Q: An isoleucine sits among charged neighbours on a helix of the target, a helix-turn-helix transcriptional regulator from Alphaproteobacteria. The binder is a nanobody, numbered sequentially rather than by an antibody scheme.

The target sequence is MIDLVDEQTACRIIGGESNPIHRSTLWRGINSGRYPRPLKMNQSTNRWRRDELIAVIERAVAERDEQAA

The starting binder is QVQLVESGGGLVQPGGSLRLSCAASGSIFGYARKGWYRQAPGKQRELVAHISYLGTANYADSVKGRFTISRDNAKNTVYLQMNSLKPEDTAVYYCNEEAYGLDPDGNLLPARYNSWGQGTQVTVSS

In silico complex, binder last:
Amino acid sequence: MIDLVDEQTACRIIGGESNPIHRSTLWRGINSGRYPRPLKMNQSTNRWRRDELIAVIERAVAERDEQAA
Amino acid sequence: QVQLVESGGGLVQPGGSLRLSCAASGSIFGYARKGWYRQAPGKQRELVAHISYLGTANYADSVKGRFTISRDNAKNTVYLQMNSLKPEDTAVYYCNEEAYGLDPDGNLLPARYNSWGQGTQVTVSS
Repeated sequence: MIDLVDEQTACRIIGGESNPIHRSTLWRGINSGRYPRPLKMNQSTNRWRRDELIAVIERAVAERDEQAA
Repeated sequence: QVQLVESGGGLVQPGGSLRLSCAASGSIFGYARKGWYRQAPGKQRELVAHISYLGTANYADSVKGRFTISRDNAKNTVYLQMNSLKPEDTAVYYCNEEAYGLDPDGNLLPARYNSWGQGTQVTVSS
């Protein structure tokens, strides 16, 4: 089963649990290609794949770790 | 706030095996990278292994092929299977969690919730 999250949770995953990014920041990143686009469930309902959002963070951590080598 | 409790340490003969567990409780981010570090007397704490939420594992050269890190995301628990133990593996083993996030420009922020357990003693003695 694909684990889907709402916009609030997407912001929390990207910015960190205790410091979510603002919704405008999320959409700016989506539009620039930095963050994955949501699945549209209907006109006003968007959902994101949790694993795709987490992968953004994990790629950033891996890149930092490689540079620190 | 985040509480990490290690278990599974003990005294074992060279060549033996131990399995360490670290259960996390409290205000925990389920997406944290989890890891095991160790510190022998008179030495600096060193990385043993870490594993990402999505399952990517990394090991110190000294333990590759002998130790296996794994995690159970539903239980917020990380494990370290230690095989072919050597006297030089003797240390206090600590589990750790690091939570990450991005700033508004997409740059990686310093880790949040860099939490440590109290440690569990592993002694490998002939």

How do they meet?

A: That isoleucine, the target's Ile54, lies against binder Tyr31 in CDR1 and Tyr53 and Leu54 in CDR2. CDR3 reaches the target's Ile14, Ile57, Val61 and Arg64. All structures here are modelled, and each verdict on binding is a prediction drawn from the computed interface, not a measurement.

Q: What does the replacement p.Tyr53Glu do in CDR2?

A: It is predicted to be neutral and is not kept. The tyrosine rests on the target's Ile54, with a backbone hydrogen bond to Glu58. Glutamate trades both for a salt bridge with the target's Arg50, which loses its contacts with binder Tyr31. The gains and losses may cancel.

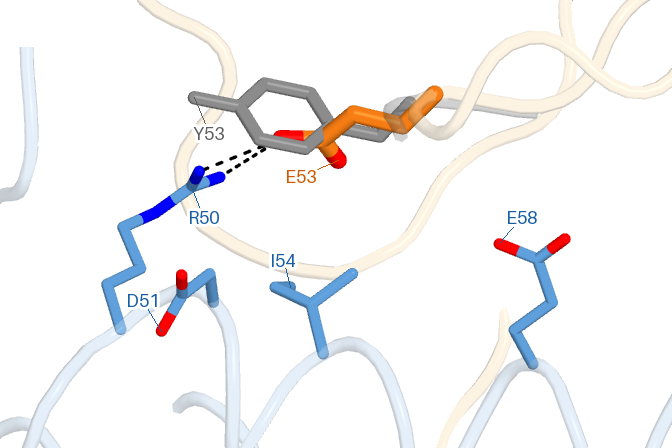
The replacement p.Tyr53Glu, with the old side chain gray, the new one orange, and target Arg50, Asp51, Ile54 and Glu58 blue. Only one of the repeated predictions is pictured each time, with dashes for its possible hydrogen bonds; only those that persist from model to model count as bonds in the text.

Q: What about p.Leu54Glu in CDR2 with p.Arg112Pro in CDR3?

A: The pair is predicted to impair binding, so the starting design stays. Binder Leu54 covers the target's Asp51, Ile54, Ala55 and Glu58, whereas glutamate keeps only Glu58, a like charge. Proline gives up the arginine's contact with target Asn19. Repulsion is a plausible cause, but the two replacements cannot be judged separately.

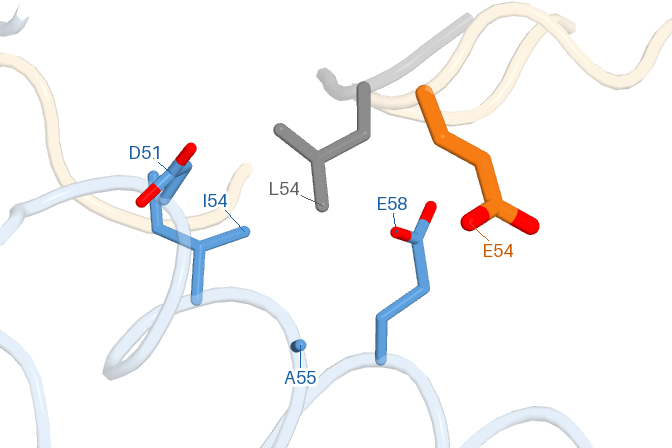
The replacement p.Leu54Glu beside target Asp51, Ile54, Ala55 and Glu58.

Q: How do p.Phe29Leu and p.Tyr31Asp fare together in CDR1?

A: They are predicted to improve binding, and both enter the best design so far. Phenylalanine touches only the target's Glu17, while leucine also settles against Arg12, Ile13 and Gly16. Aspartate keeps the tyrosine's contact with target Ile54 but not those with Ile13 and Arg50. The loop may fit better with smaller side chains, though neither replacement can take the credit alone.

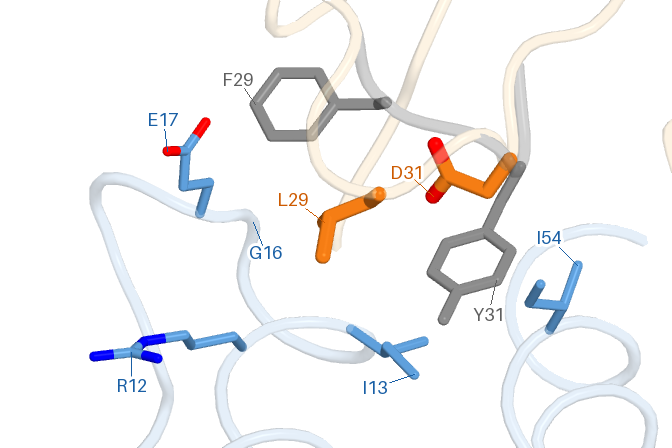
The replacements p.Phe29Leu and p.Tyr31Asp near target Arg12, Ile13, Gly16, Glu17 and Ile54, with the old binder laid onto the new pose.

Q: Does p.Asn114Ser in CDR3 change anything?

A: The calculation is indifferent to it, and asparagine stays. Neither small polar side chain makes lasting contact with the target.

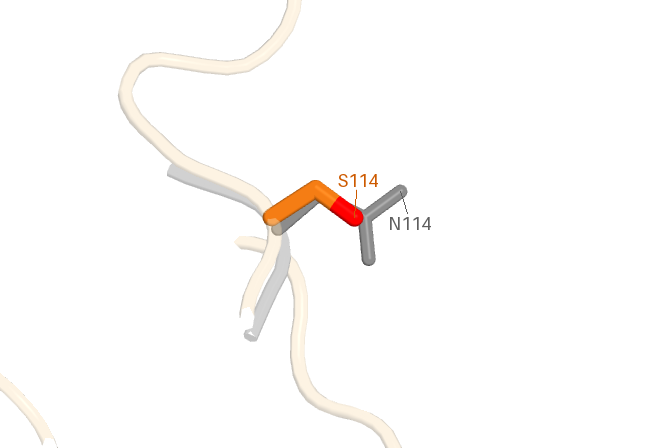
The replacement p.Asn114Ser, with no target residue close enough to draw.

Q: What happens with p.Leu29Arg in CDR1?

A: It is disfavored by the calculation, so leucine remains. Arginine merely grazes the target's Glu17 and abandons Arg12, Ile13 and Gly16, while binder Ile28 also loses Glu17. A long, charged side chain probably suits the nonpolar surface around Ile13 poorly, even with an acid nearby.

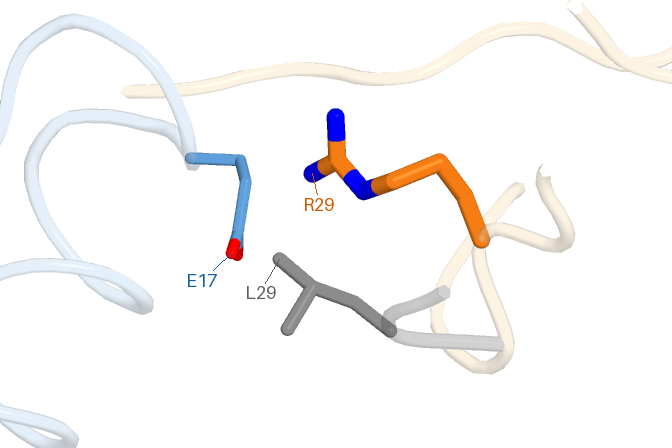
The replacement p.Leu29Arg near target Glu17, with the old binder laid onto the new pose.

Q: And p.Leu109Gln in CDR3?

A: Predicted binding is about the same, and the replacement is set aside. Leucine only brushes the target's Gly15 and Asn19, and glutamine finds no steady partner, so there seems little to lose.

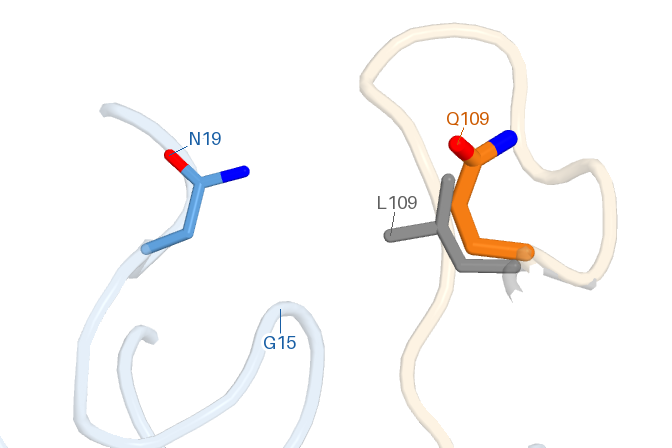
The replacement p.Leu109Gln near target Gly15 and Asn19.

Q: What does p.Tyr53Glu do in the design carrying Leu29 and Asp31?

A: Here it is predicted to be beneficial, and it is carried forward. Glutamate again forms a salt bridge with the target's Arg50, but now preserves the tyrosine's Ile54 contact and backbone hydrogen bond to Glu58. Binder Gly30 gains a backbone hydrogen bond to Arg50, although binder Tyr100 loses its hydrogen bond to target Arg64.

Q: Why would the same replacement behave differently?

A: Perhaps because the salt bridge now costs less. With binder Tyr31 already gone, there is no tyrosine contact with the target's Arg50 to sacrifice. A neutral result can depend on the neighbouring residues.

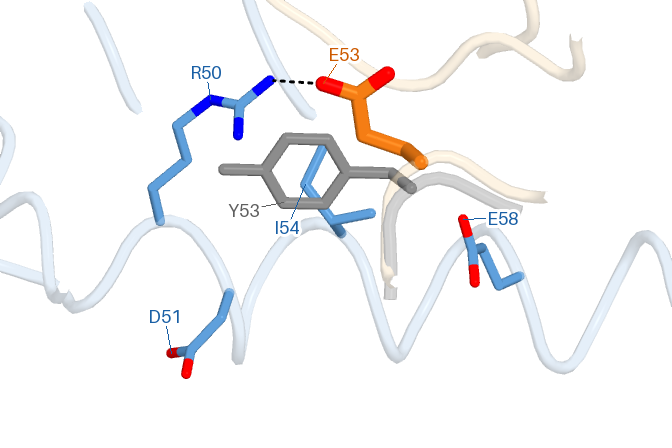
The replacement p.Tyr53Glu beside target Arg50, Asp51, Ile54 and Glu58.

Q: How does p.Ala57Thr in CDR2 compare?

A: It is predicted to be neutral, leaving the best design so far unchanged. Alanine has no steady target contact, and threonine's extra bulk and hydroxyl create none.

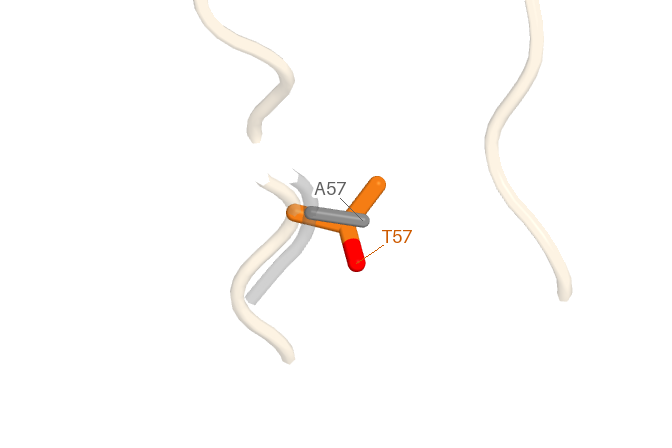
The replacement p.Ala57Thr, with no target residue within drawing range.

Q: What comes of p.Leu29Ala in CDR1 with p.Leu54Lys in CDR2?

A: This pair is predicted to be strongly deleterious and is dropped. In the best design so far, Leu29 lies against the target's Thr9, Arg12, Ile13 and Glu17, and Leu54 spans Asp51, Ile54, Ala55 and Glu58. The variant cannot be placed reliably on the target, so its contacts are unknown. Losing both leucines may remove too much nonpolar packing, but their shares cannot be separated.

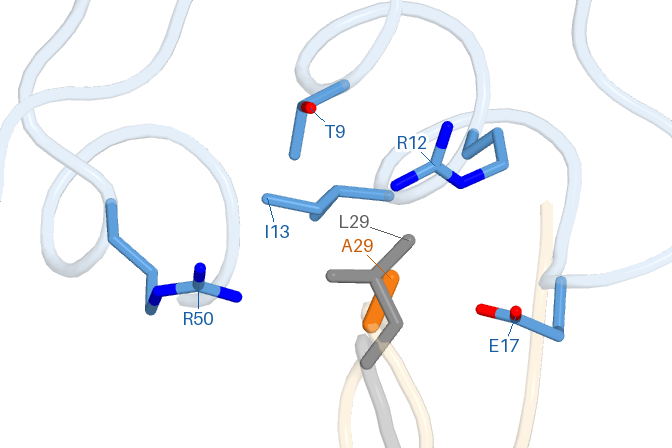
The replacement p.Leu29Ala with target Thr9, Arg12, Ile13, Glu17 and Arg50.

Q: What is the outcome of p.Arg112Leu in CDR3?

A: The calculation favors it, and it joins the best design so far. Arginine skims the target's Gly15 and Asn19, and leucine skims Gly15 and Gly16, which hardly explains the gain. Elsewhere, binder Glu98 forms a new salt bridge with target Arg64. The effect may be indirect, with the loss of a positive charge leaving Glu98 freer to pair with the target.

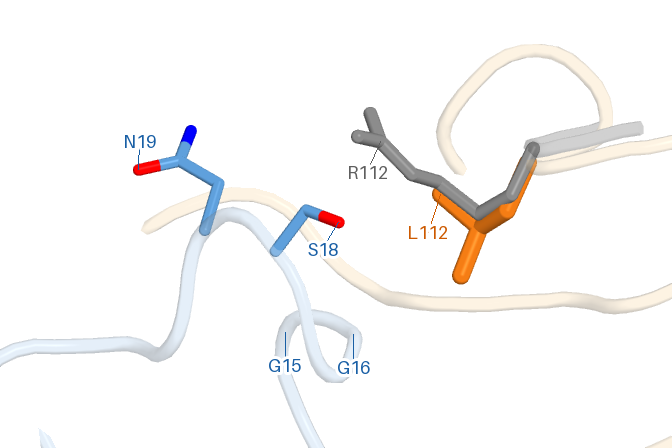
The replacement p.Arg112Leu near target Gly15, Gly16, Ser18 and Asn19.

Q: What if p.Leu29Phe restores the original CDR1 residue?

A: No real change in binding is predicted, and leucine stays. Phenylalanine loses the target's Thr9 but retains Arg12, Ile13, Glu17 and the backbone hydrogen bond to Arg50. The ring evidently fits in this setting, another reason not to credit leucine alone for the earlier CDR1 gain.

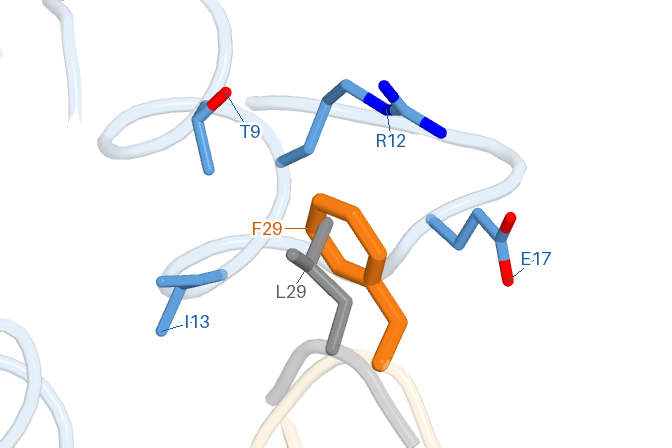
The replacement p.Leu29Phe against target Thr9, Arg12, Ile13 and Glu17.

Q: How does the trial of p.Leu109Tyr in CDR3 turn out?

A: It is neither favored nor disfavored by the calculation, so it is not kept. Tyrosine exchanges a glancing contact with the target's Gly15 for a hydrogen bond to Asn19. At the edge of the interface, such a bond may be worth little more than one to water.

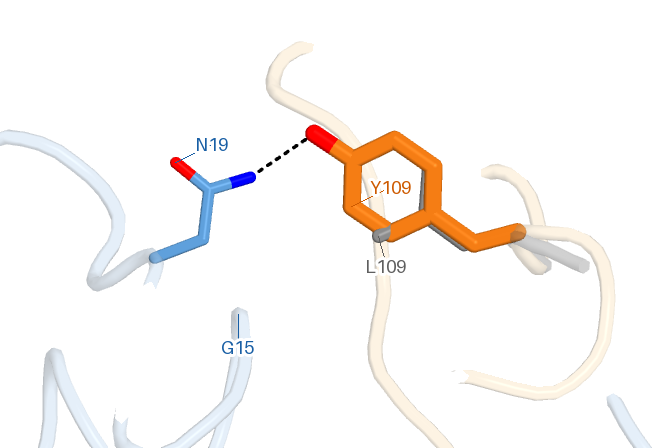
The replacement p.Leu109Tyr near target Gly15 and Asn19.

Q: What about p.Pro110Glu, next along CDR3?

A: That replacement is predicted to impair binding, and proline is retained. Proline has no steady target contact, while glutamate forms a salt bridge with the target's Arg64. However, binder Glu98 loses its own bridge to that arginine. The new acid seems only to displace an existing partner, and removing proline may also loosen the loop.

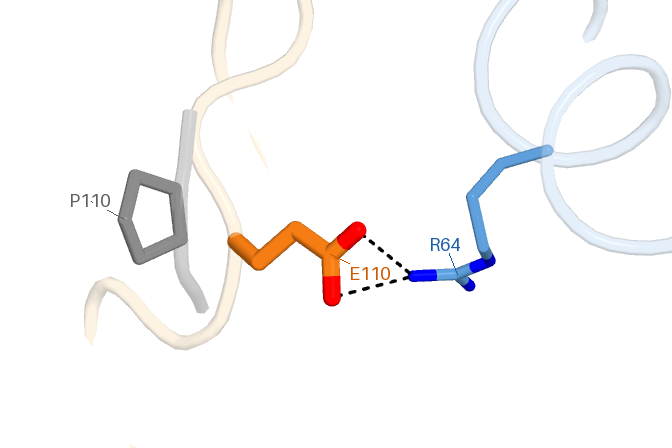
The replacement p.Pro110Glu beside target Arg64.

Q: What does p.Leu112Asn do in the same loop?

A: It is predicted to be deleterious, so Leu112 stays. The light contacts with the target's Gly15 and Gly16 vanish, and binder Ser52, Glu53 and Leu54 lose their hydrogen bonds to target Glu58. Those losses in CDR2 suggest a shift in how the whole binder sits. Asparagine is also uncharged, so shedding arginine's charge is unlikely to be leucine's whole advantage.

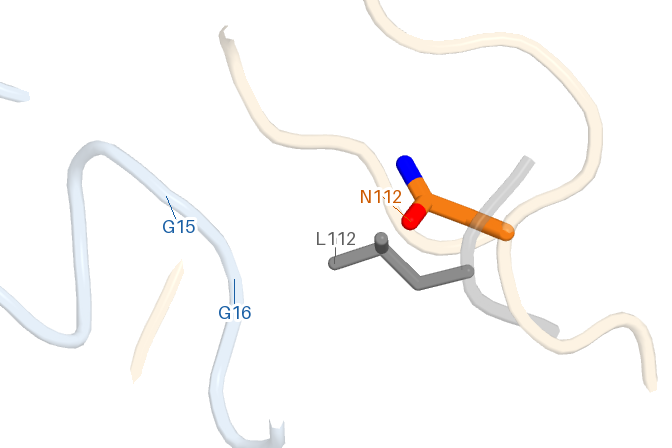
The replacement p.Leu112Asn near target Gly15 and Gly16.

Q: How does p.Leu29Val fare in CDR1?

A: It is predicted to be neutral and is not adopted. Like leucine, valine lies against the target's Thr9, Arg12 and Ile13, with a backbone hydrogen bond to Arg50. Packing against target Glu17 passes to binder Ile28, while valine bonds to Glu17 through the backbone. The position appears to accept a range of nonpolar sizes.

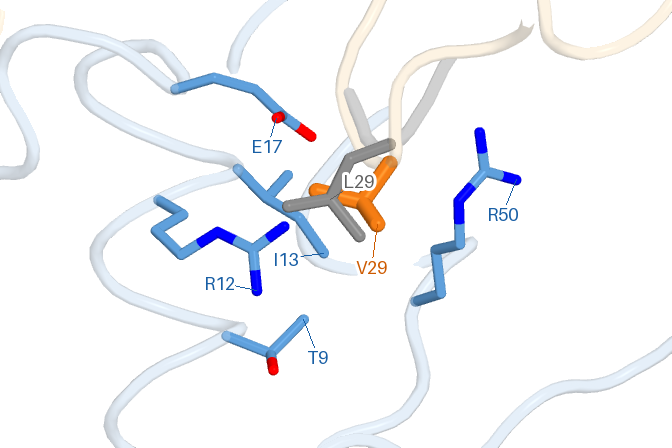
The replacement p.Leu29Val beside target Thr9, Arg12, Ile13, Glu17 and Arg50.

Q: What follows from p.Arg33Asn in CDR1 with p.Leu102Ala in CDR3?

A: Together they are predicted to impair binding severely, and neither is kept. Binder Arg33 forms a salt bridge with the target's Asp65, despite lying near the like-charged Arg64. Binder Leu102 nestles against target Ile14 and Ile57, with a backbone-to-backbone hydrogen bond to Ile14. The variant has no trustworthy modelled position. Losing the charge, the nonpolar bulk or both could be responsible.

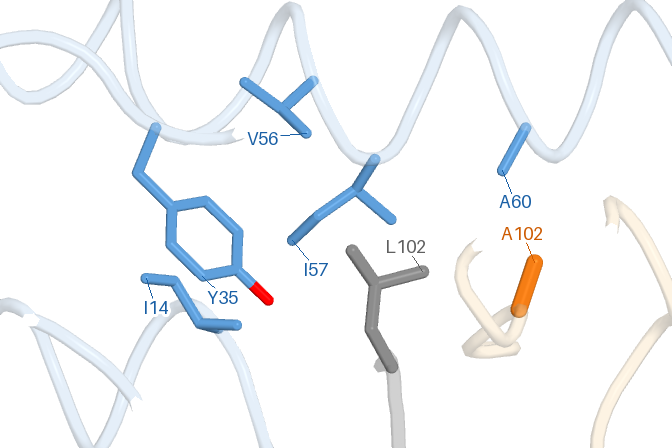
The replacement p.Leu102Ala near target Ile14, Tyr35, Val56, Ile57 and Ala60, with the variant laid onto the earlier design's pose.

Q: And p.Glu98Tyr in CDR3?

A: The calculation strongly disfavors it, so glutamate remains. Tyrosine makes no lasting target contact, and the salt bridge with the target's Arg64 disappears. Binder Arg33 also loses target Asp65, and binder Leu29 loses its backbone hydrogen bond to target Arg50. Glu98 may hold together a cluster of charges that a bulky, neutral ring disrupts.

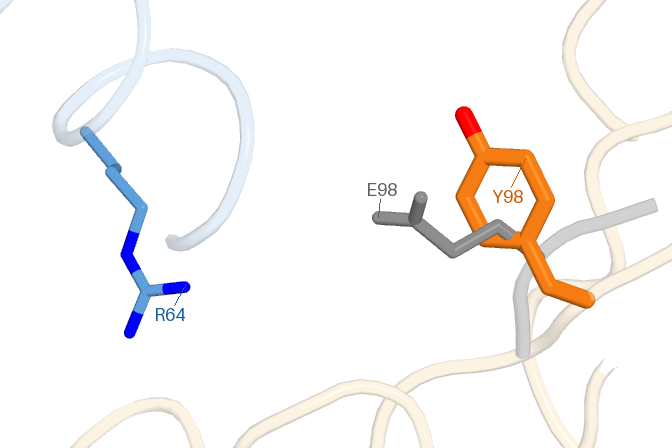
The replacement p.Glu98Tyr near target Arg64.

Q: Which design is best overall?

A: The one carrying p.Phe29Leu, p.Tyr31Asp, p.Tyr53Glu and p.Arg112Leu. It is predicted to bind far better than the starting design, and its interface is modelled with confidence.

Its sequence is QVQLVESGGGLVQPGGSLRLSCAASGSILGDARKGWYRQAPGKQRELVAHISELGTANYADSVKGRFTISRDNAKNTVYLQMNSLKPEDTAVYYCNEEAYGLDPDGNLLPALYNSWGQGTQVTVSS

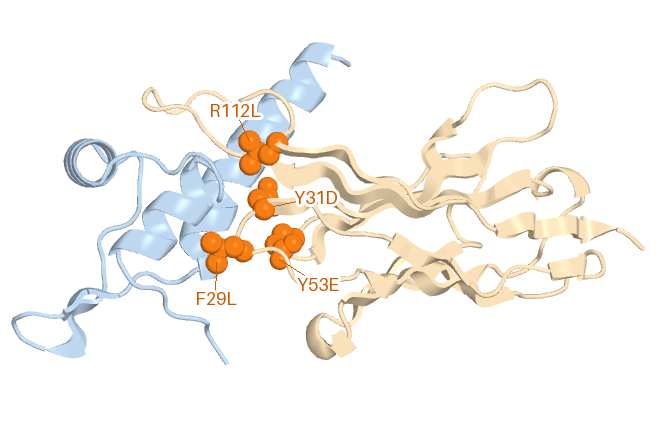
The whole final complex, with the target pale blue, the binder pale orange, and side chains that differ from the start as orange spheres.

Q: What does this target want from a binder?

A: The predictions favor nonpolar packing flanked by paired charges. Binder position 29 suits leucine, valine or phenylalanine against the target's Arg12 and Ile13. Binder Leu54 covers target Ile54 and Ala55, and binder Leu102 meets target Ile14 and Ile57, though each is replaced only in a pair. Binder Tyr100 and Leu108 add contact with target Val61, and CDR2 hydrogen-bonds to target Glu58.

For charges, the calculation favors binder Glu53 facing target Arg50, in a design that also has Leu29 and Asp31, and binder Glu98 facing target Arg64, alongside the bridge from binder Arg33 to target Asp65. At binder position 112 it prefers leucine to arginine or asparagine, while the replacements tried at 57, 109 and 114 make little difference.

The predictions argue against arginine at binder position 29, tyrosine at 98 and a competing acid at 110. Less certainly, they also discourage a charge at binder position 54 or trimming the packed leucines to alanine.